User: What surface does this minibinder cover on its target, a hydantoinase B/oxoprolinase domain-containing protein from Pseudomonadota?

Target: MFPVRIESYAINPDSGGTGRYRGGCGAIRVWRLLDGADATGALCMERMKSPPFGLLGGKAGAAAAVKLTKQDGTVRHLPGKGAFSAPAGSVIEMITPGSGGFGPPAERDRAAIGRDLVDGYVSTASAERDYGVADPQALREASED

Starting binder: DSGGIPMILLWPDKDGKLNYVLNDPNRPPIWRQISDDYTVPFDKNGLLSDKEVDRLFKWVKSQ

Backbone model:
């Protein structure tokens, strides 16, 4: 019997470094270990905590992470390489890194920010904080088909 | 592909046979049983060293 359920796979918002040209976003995969057996896991990812740097005013992308949440709510941040215990009922979030941005965020094309808001790459909080968009919800709505 | 994190999960079934699933970013997850001719080198805590993780991934991917 296969004791693992894939619960979600989604873009990680704000994981690409901000800039005139945004870095590529990472993703989040979520797996749940079902009842029946405790598991031992093994990970093999070289660049787990080394976020890609931005250039010429661009910001770094988000680092990779793997998080294990036990059924009792205990959270552990796992290394990108190594083994770990995963009791039944654990949830594993596998978060891939974003790429660094290039150039100053203030120079970013407003239409590109709007497309990112619609597509989920940039949050409204980041559009305001990092790109200086005064009304990011309005920009998102104006960018919708 | 979207660039998932390579991961293996290992668990015993009801008969004590060791099963695994491989998450590989370039292919669908693969479910199999550890063959009788391979012994997973668990330490005293039921874990693996980093070198043993490398060997486990190499063995699993060759299957």
């Amino acid at each position: 019997m296969f004791p693992v359920r894939i619960e979600s796979y989604a873009i990680n918002p704000d994981s690409g470094g901000t800039g005139r040209y945004r870095g590529g976003c990472g993703a989040i995969r979520v797996w749940r270990l079902l009842d029946g057996a405790d598991a031992t896991g093994a990970l093999c990812m070289e660049r787990m905590k080394s976020p890609p740097f931005g250039l010429l005013g661009g910001k770094a992308g988000a680092a990779a992470a793997v998080k294990l949440t036990k059924q009792d709510g205990t959270v552990r941040h796992l290394p990108g390489k190594g083994a770990f215990s995963a009791p039944a009922g654990s949830v594993i979030e596998m978060i891939t890194p974003g790429s660094g941005g290039f150039g100053p965020p203030a120079e970013r094309d407003r239409a590109a920010i709007g497309r990112d808001l619609v597509d989920g790459y940039v949050s409204t909080a980041s559009a305001e904080r990092d790109y200086g968009v005064a009304d990011p919800q309005a920009l998102r709505e104006a960018s919708e088909d | 592909d979207s660039g998932g994190i390579p991961m293996i999960l290992l668990w015993p079934d009801k008969d004590g046979k060791l099963n695994y699933v491989l998450n590989d970013p370039n292919r669908p997850p693969i479910w199999r049983q550890i063959s009788d001719d391979y012994t997973v080198p668990f330490d005293k805590n039921g874990l693996l060293s980093d070198k043993e993780v490398d060997r486990l991934f190499k063995w699993v991917k060759s299957q």

Advisor: It covers a strand edge, target Thr40 to Cys44, and a hydrophobic patch including target Trp31, Phe84, Ile92 and Met94. The binder's first strand pairs with that edge, and its helix lies alongside. All structures and outcomes here are predictions, with no measured affinities behind them.

User: How does a binder mutant fare with isoleucine in place of Met7 and threonine in place of Leu10?

Advisor: It comes out far behind in the prediction, with no reliable pose. Met7 reached into the hydrophobic patch, which branched isoleucine may fit poorly, though either substitution could be responsible.

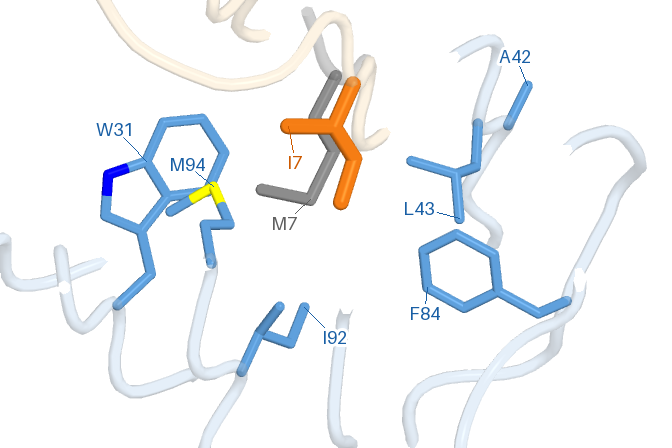
Isoleucine in place of Met7 near target Trp31 and Phe84, with the old side chain gray, the new orange and target residues blue. Here and below, any dashes link polar atoms that lie close in one sampled model; the text follows the consensus of the predictions, so the two can differ.

User: And tyrosine in place of Pro6, with leucine in place of the binder's Trp31?

Advisor: This mutant comes out ahead, becoming the best design so far. Position 6 keeps its backbone hydrogen bond to target Cys44, and position 31 still rests on target Phe2. Removing proline may regularize the strand, but that effect isn't isolated.

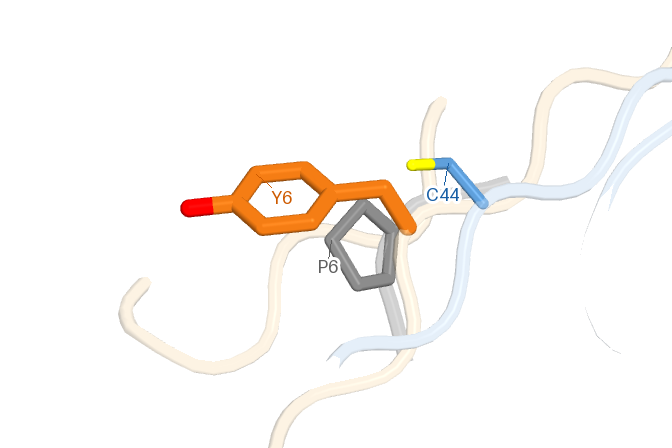
Tyrosine in place of Pro6, beside target Cys44.

User: Building on that, histidine in place of Pro12 and tyrosine in place of Asp24?

Advisor: The prediction is about level, so neither is kept. Tyr24 gains a backbone hydrogen bond to target Arg29, while His12 has no lasting contact and binder Leu9 trades target Trp31 for Val4.

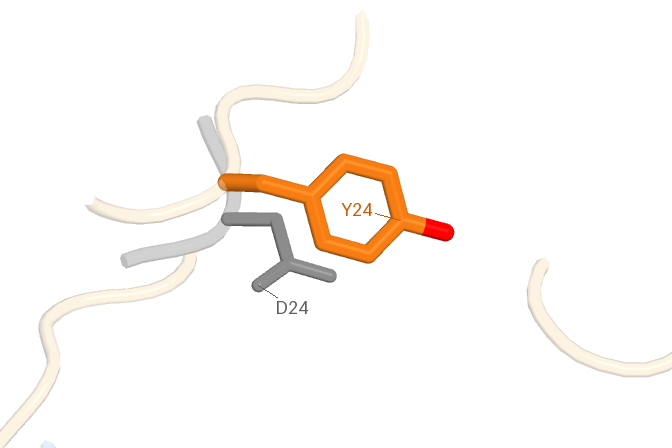
Tyrosine in place of Asp24, with no target residue near enough to draw.

User: What about alanine in place of Gly4, phenylalanine in place of Arg27 and tyrosine in place of Phe57?

Advisor: That falls far behind, and the binder shifts. Phe57 lay against target Ala42, Leu43 and Cys44, whereas tyrosine only grazes Thr40. Its hydroxyl may suit that largely nonpolar spot poorly.

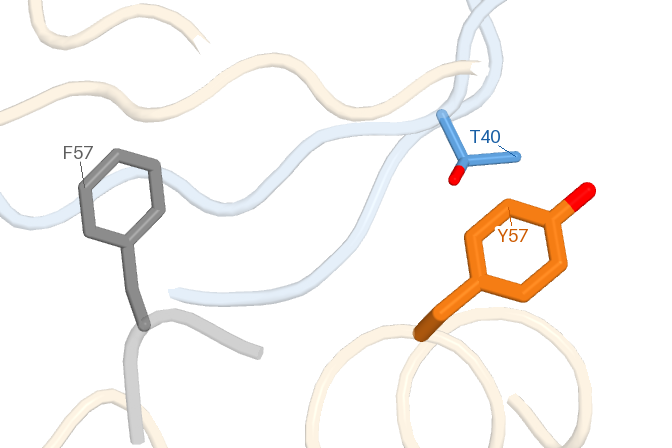
Tyrosine in place of Phe57 near target Thr40, with the old binder overlaid on the new pose.

User: Aspartate in place of Ser2, methionine in place of Leu10 and isoleucine in place of Leu47?

Advisor: They roughly tie with the best design so far and are dropped. Met10 retains the backbone bond to target Thr40 and adds packing there, while Ile47 loses leucine's faint contacts.

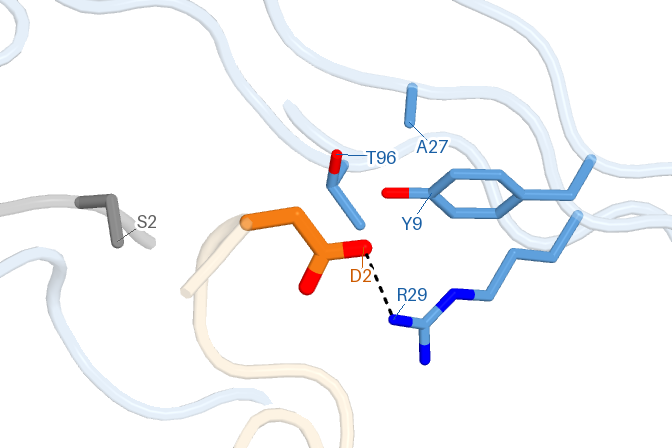
Aspartate in place of Ser2 near target Tyr9 and Arg29, with the old binder overlaid on the new pose.

User: Lysine in place of Leu10, leucine in place of Phe42 and leucine in place of Val53?

Advisor: The prediction puts this far behind. Lys10 preserves the backbone bond, but position 42 lets go of target Thr40, and position 53 loses target Ala42 and Ala83 while reaching Lys81. Side-chain shape may matter on this shallow surface.

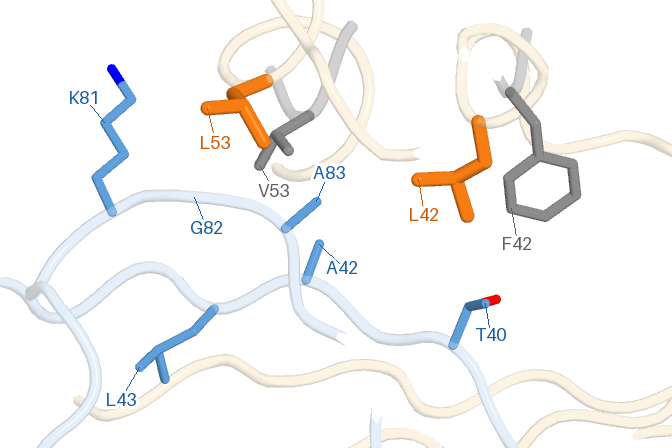
Leucines in place of Val53 and Phe42, near target Thr40, Ala42 and Gly82.

User: Phenylalanine in place of Tyr6 and tryptophan in place of Leu56?

Advisor: This pair comes out behind. Phe6 keeps the bond to target Cys44 and adds packing against Glu46, while Trp56 loses a marginal contact with target Ala42. The contacts don't explain the setback.

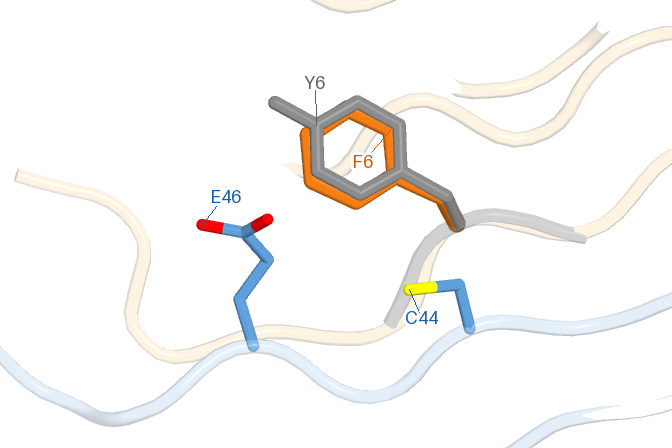
Phenylalanine in place of Tyr6, beside target Cys44 and Glu46.

User: Alanine in place of Gly4, phenylalanine in place of Leu47 and asparagine in place of Phe57?

Advisor: The mutant lands far behind, without a dependable pose. Small, polar asparagine probably cannot replace the ring's packing on the target strand, although the other substitutions may contribute.

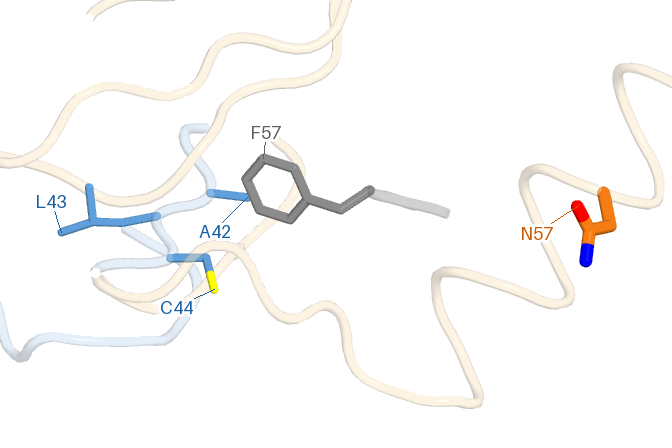
Asparagine in place of Phe57, overlaid on the earlier pose beside target Ala42, Leu43 and Cys44.

User: Valine in place of both Gly3 and Leu56?

Advisor: Little changes in the prediction, and neither is retained. Val3 firms up a glancing contact with target Pro97, while Val56 loses one with target Ala42.

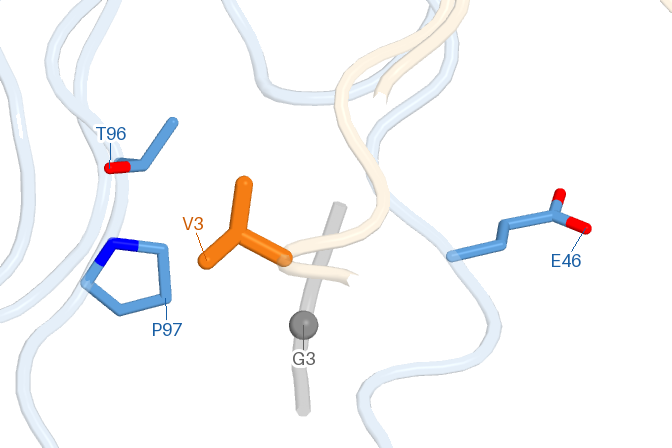
Valine in place of Gly3, near target Glu46, Thr96 and Pro97.

User: Asparagine in place of Ile5, methionine in place of Tyr6 and glutamate in place of Leu9?

Advisor: This comes out far behind, with no trustworthy placement. Ile5 touched target Val66, Met94 and Thr96, and Leu9 met target Trp31, Phe84 and Ile92. Burying an amide and a charge there is probably costly.

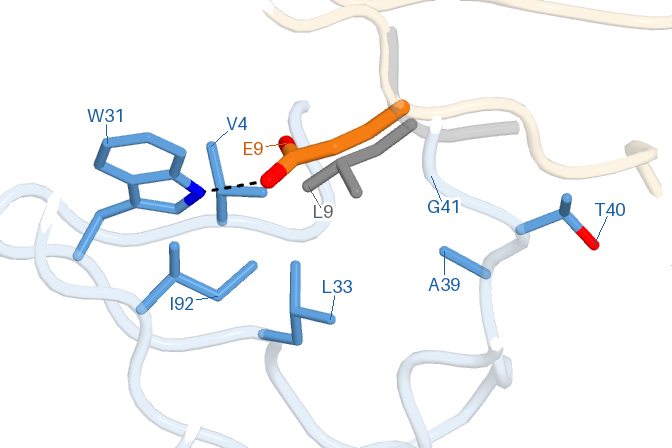
Glutamate in place of Leu9, near target Trp31, Leu33 and Ile92.

User: Glutamate in place of Asp54 and tyrosine in place of Phe57?

Advisor: Together they fall behind. Glutamate keeps the charge but loses the salt bridge to target Lys81, and tyrosine again gives up target Ala42 through Cys44. Either loss could matter.

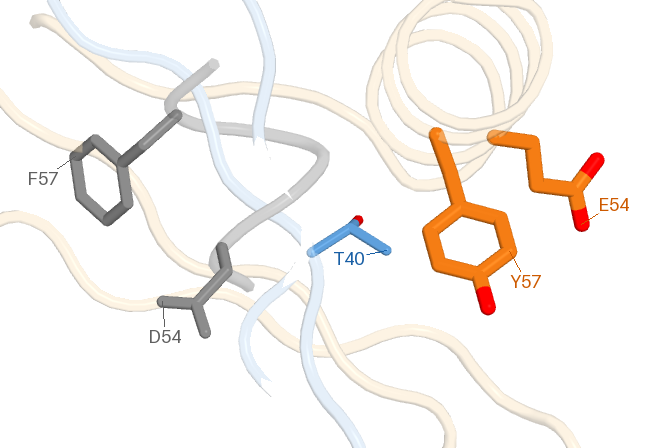
Tyrosine in place of Phe57 and glutamate in place of Asp54, with target Thr40 and the old binder overlaid on the new pose.

User: Phenylalanine in place of both Trp11 and Tyr38, plus glutamate in place of Lys44?

Advisor: The prediction puts this mutant ahead, and all three carry forward. Phe11 keeps target Pro3, Ala37 and Ala39, exchanging Val4 for Asp38. The smaller ring may fit better, though positions 38 and 44 could help without steadily touching the target.

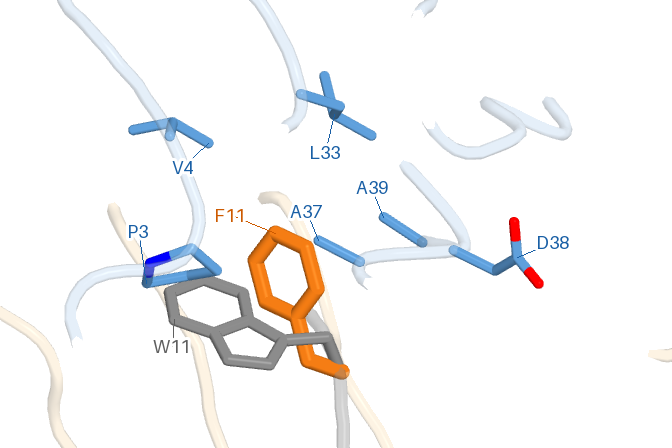
Phenylalanine in place of Trp11, among target Pro3, Ala37, Asp38 and Ala39.

User: Isoleucine in place of Gly4, phenylalanine in place of Leu9 and leucine in place of Val21?

Advisor: It comes out behind the best design so far. Positions 4 and 9 keep their partners, Leu21 swaps target Pro3 for Val4, and binder Met7 loses target Trp31 while gaining Val66. Extra bulk may crowd the patch.

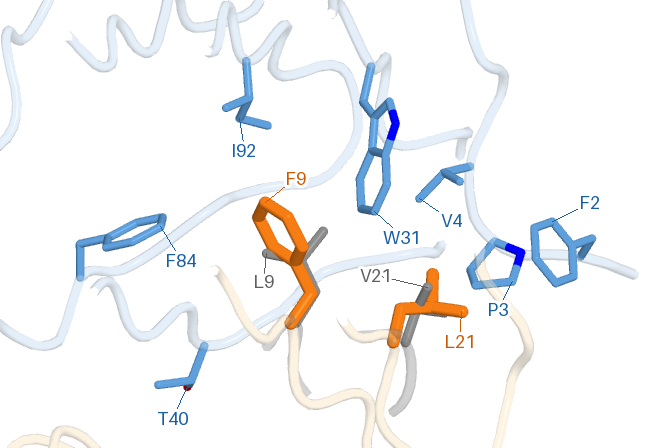
Phenylalanine in place of Leu9 and leucine in place of Val21, near target Phe2, Trp31 and Phe84.

User: Tryptophan in place of both Met7 and Leu47, with serine in place of Gly46?

Advisor: That ends up far behind. Trp7 lacks methionine's contacts with target Phe84 and Met94, suggesting a poor fit for the rigid ring. Ser46 loses a backbone hydrogen bond to target Thr40, although Trp47 adds target Ser85.

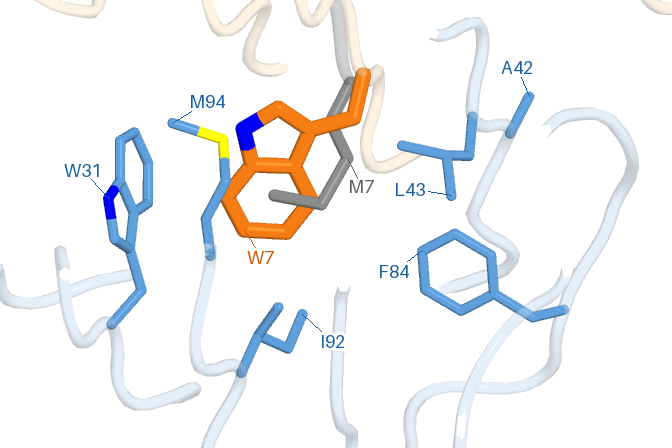
Tryptophan in place of Met7, near target Trp31, Phe84 and Met94.

User: Asparagine in place of Ile5 and threonine in place of Phe11?

Advisor: The prediction leaves them far behind. Asn5 bonds to the backbone of target Glu46 but abandons Val66, Met94 and Thr96. Thr11 touches only target Phe2. Lost hydrophobic packing plausibly outweighs the new bond.

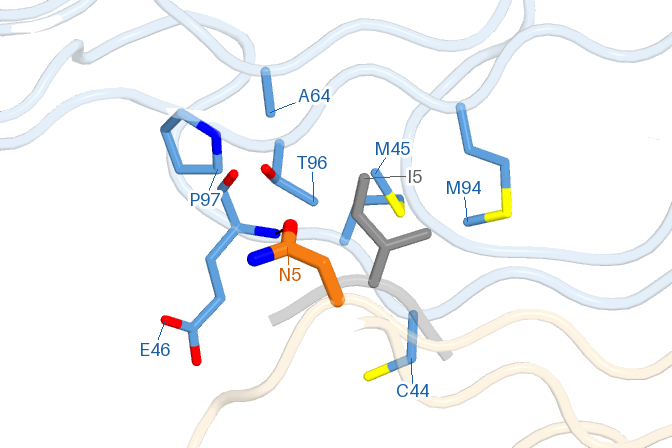
Asparagine in place of Ile5, near target Met45, Glu46 and Met94.

User: Lysine in place of Ile30 and glutamate in place of Pro41?

Advisor: This mutant comes out ahead, so both are kept. Position 30 still just brushes target Phe2, and position 41 still has no stable partner. Those contacts don't explain the gain, though charges may suit exposed loops.

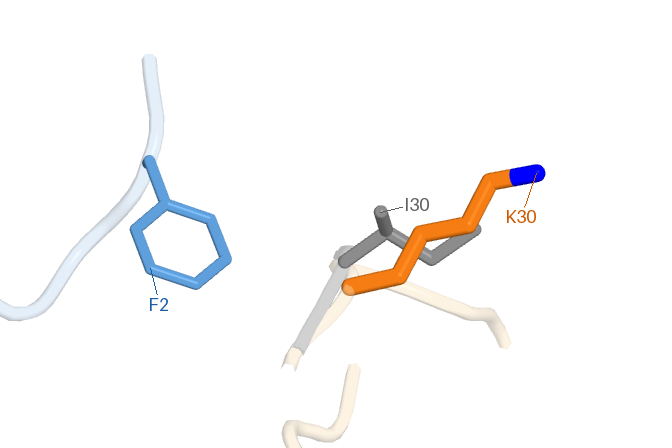
Lysine in place of Ile30, near target Phe2.

User: Tyrosine in place of Asp1, with methionine in place of both Leu47 and Leu56?

Advisor: These fall behind in the prediction. Tyr1 removes a like-charge pairing with target Glu46 but loses packing on Lys49. Met47 trades target Ser85 for Ala83, and Met56 still skims target Ala42. No single cause stands out.

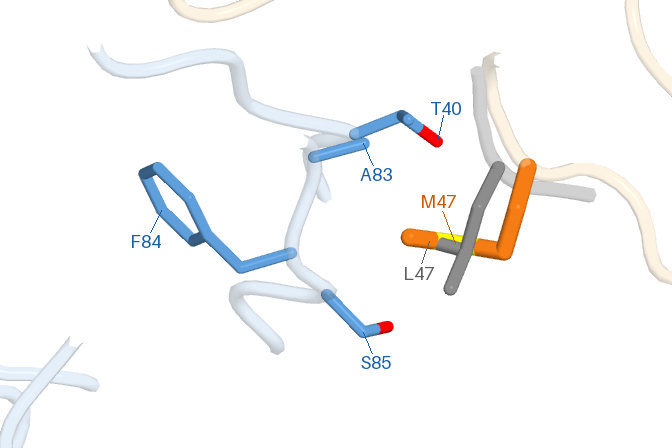
Methionine in place of Leu47, near target Ala83, Phe84 and Ser85.

User: Which design is best overall?

Advisor: The one carrying Tyr6, Phe11, Lys30, Leu31, Phe38, Glu41 and Glu44, which comes out far ahead of the start, with a confidently predicted interface.

Final binder: DSGGIYMILLFPDKDGKLNYVLNDPNRPPKLRQISDDFTVEFDENGLLSDKEVDRLFKWVKSQ

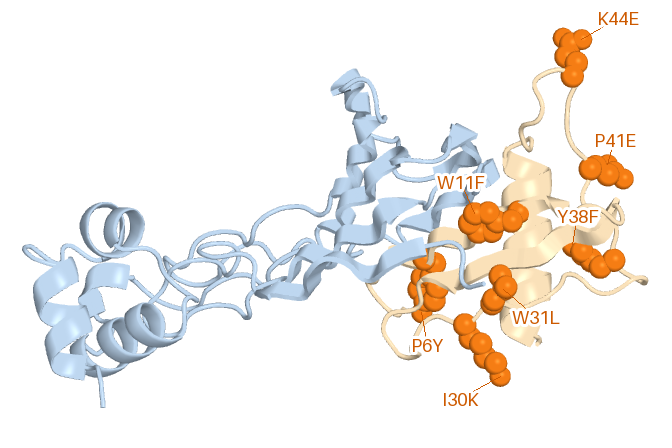
The final complex, with the target pale blue, the binder pale orange and substituted side chains as orange spheres.

User: What does this target want from a binder?

Advisor: The predictions favor a strand whose positions 6, 8 and 10 pair through the backbone with target Cys44, Ala42 and Thr40. The alternating binder residues supply hydrophobic packing: branched Ile5, flexible Met7, aliphatic Leu9 and aromatic Phe11. Alongside, binder Phe42 and Gly46 meet target Thr40, compact Val53 and nonpolar Phe57 on the binder's helix cover target Ala42, and binder Asp54 pairs with target Lys81.

They disfavor polar residues at binder positions 5, 9, 11 and 57, even tyrosine at 57, and extra bulk at 7, 9 and 53. Because the substitutions came in groups, each individual preference remains an inference.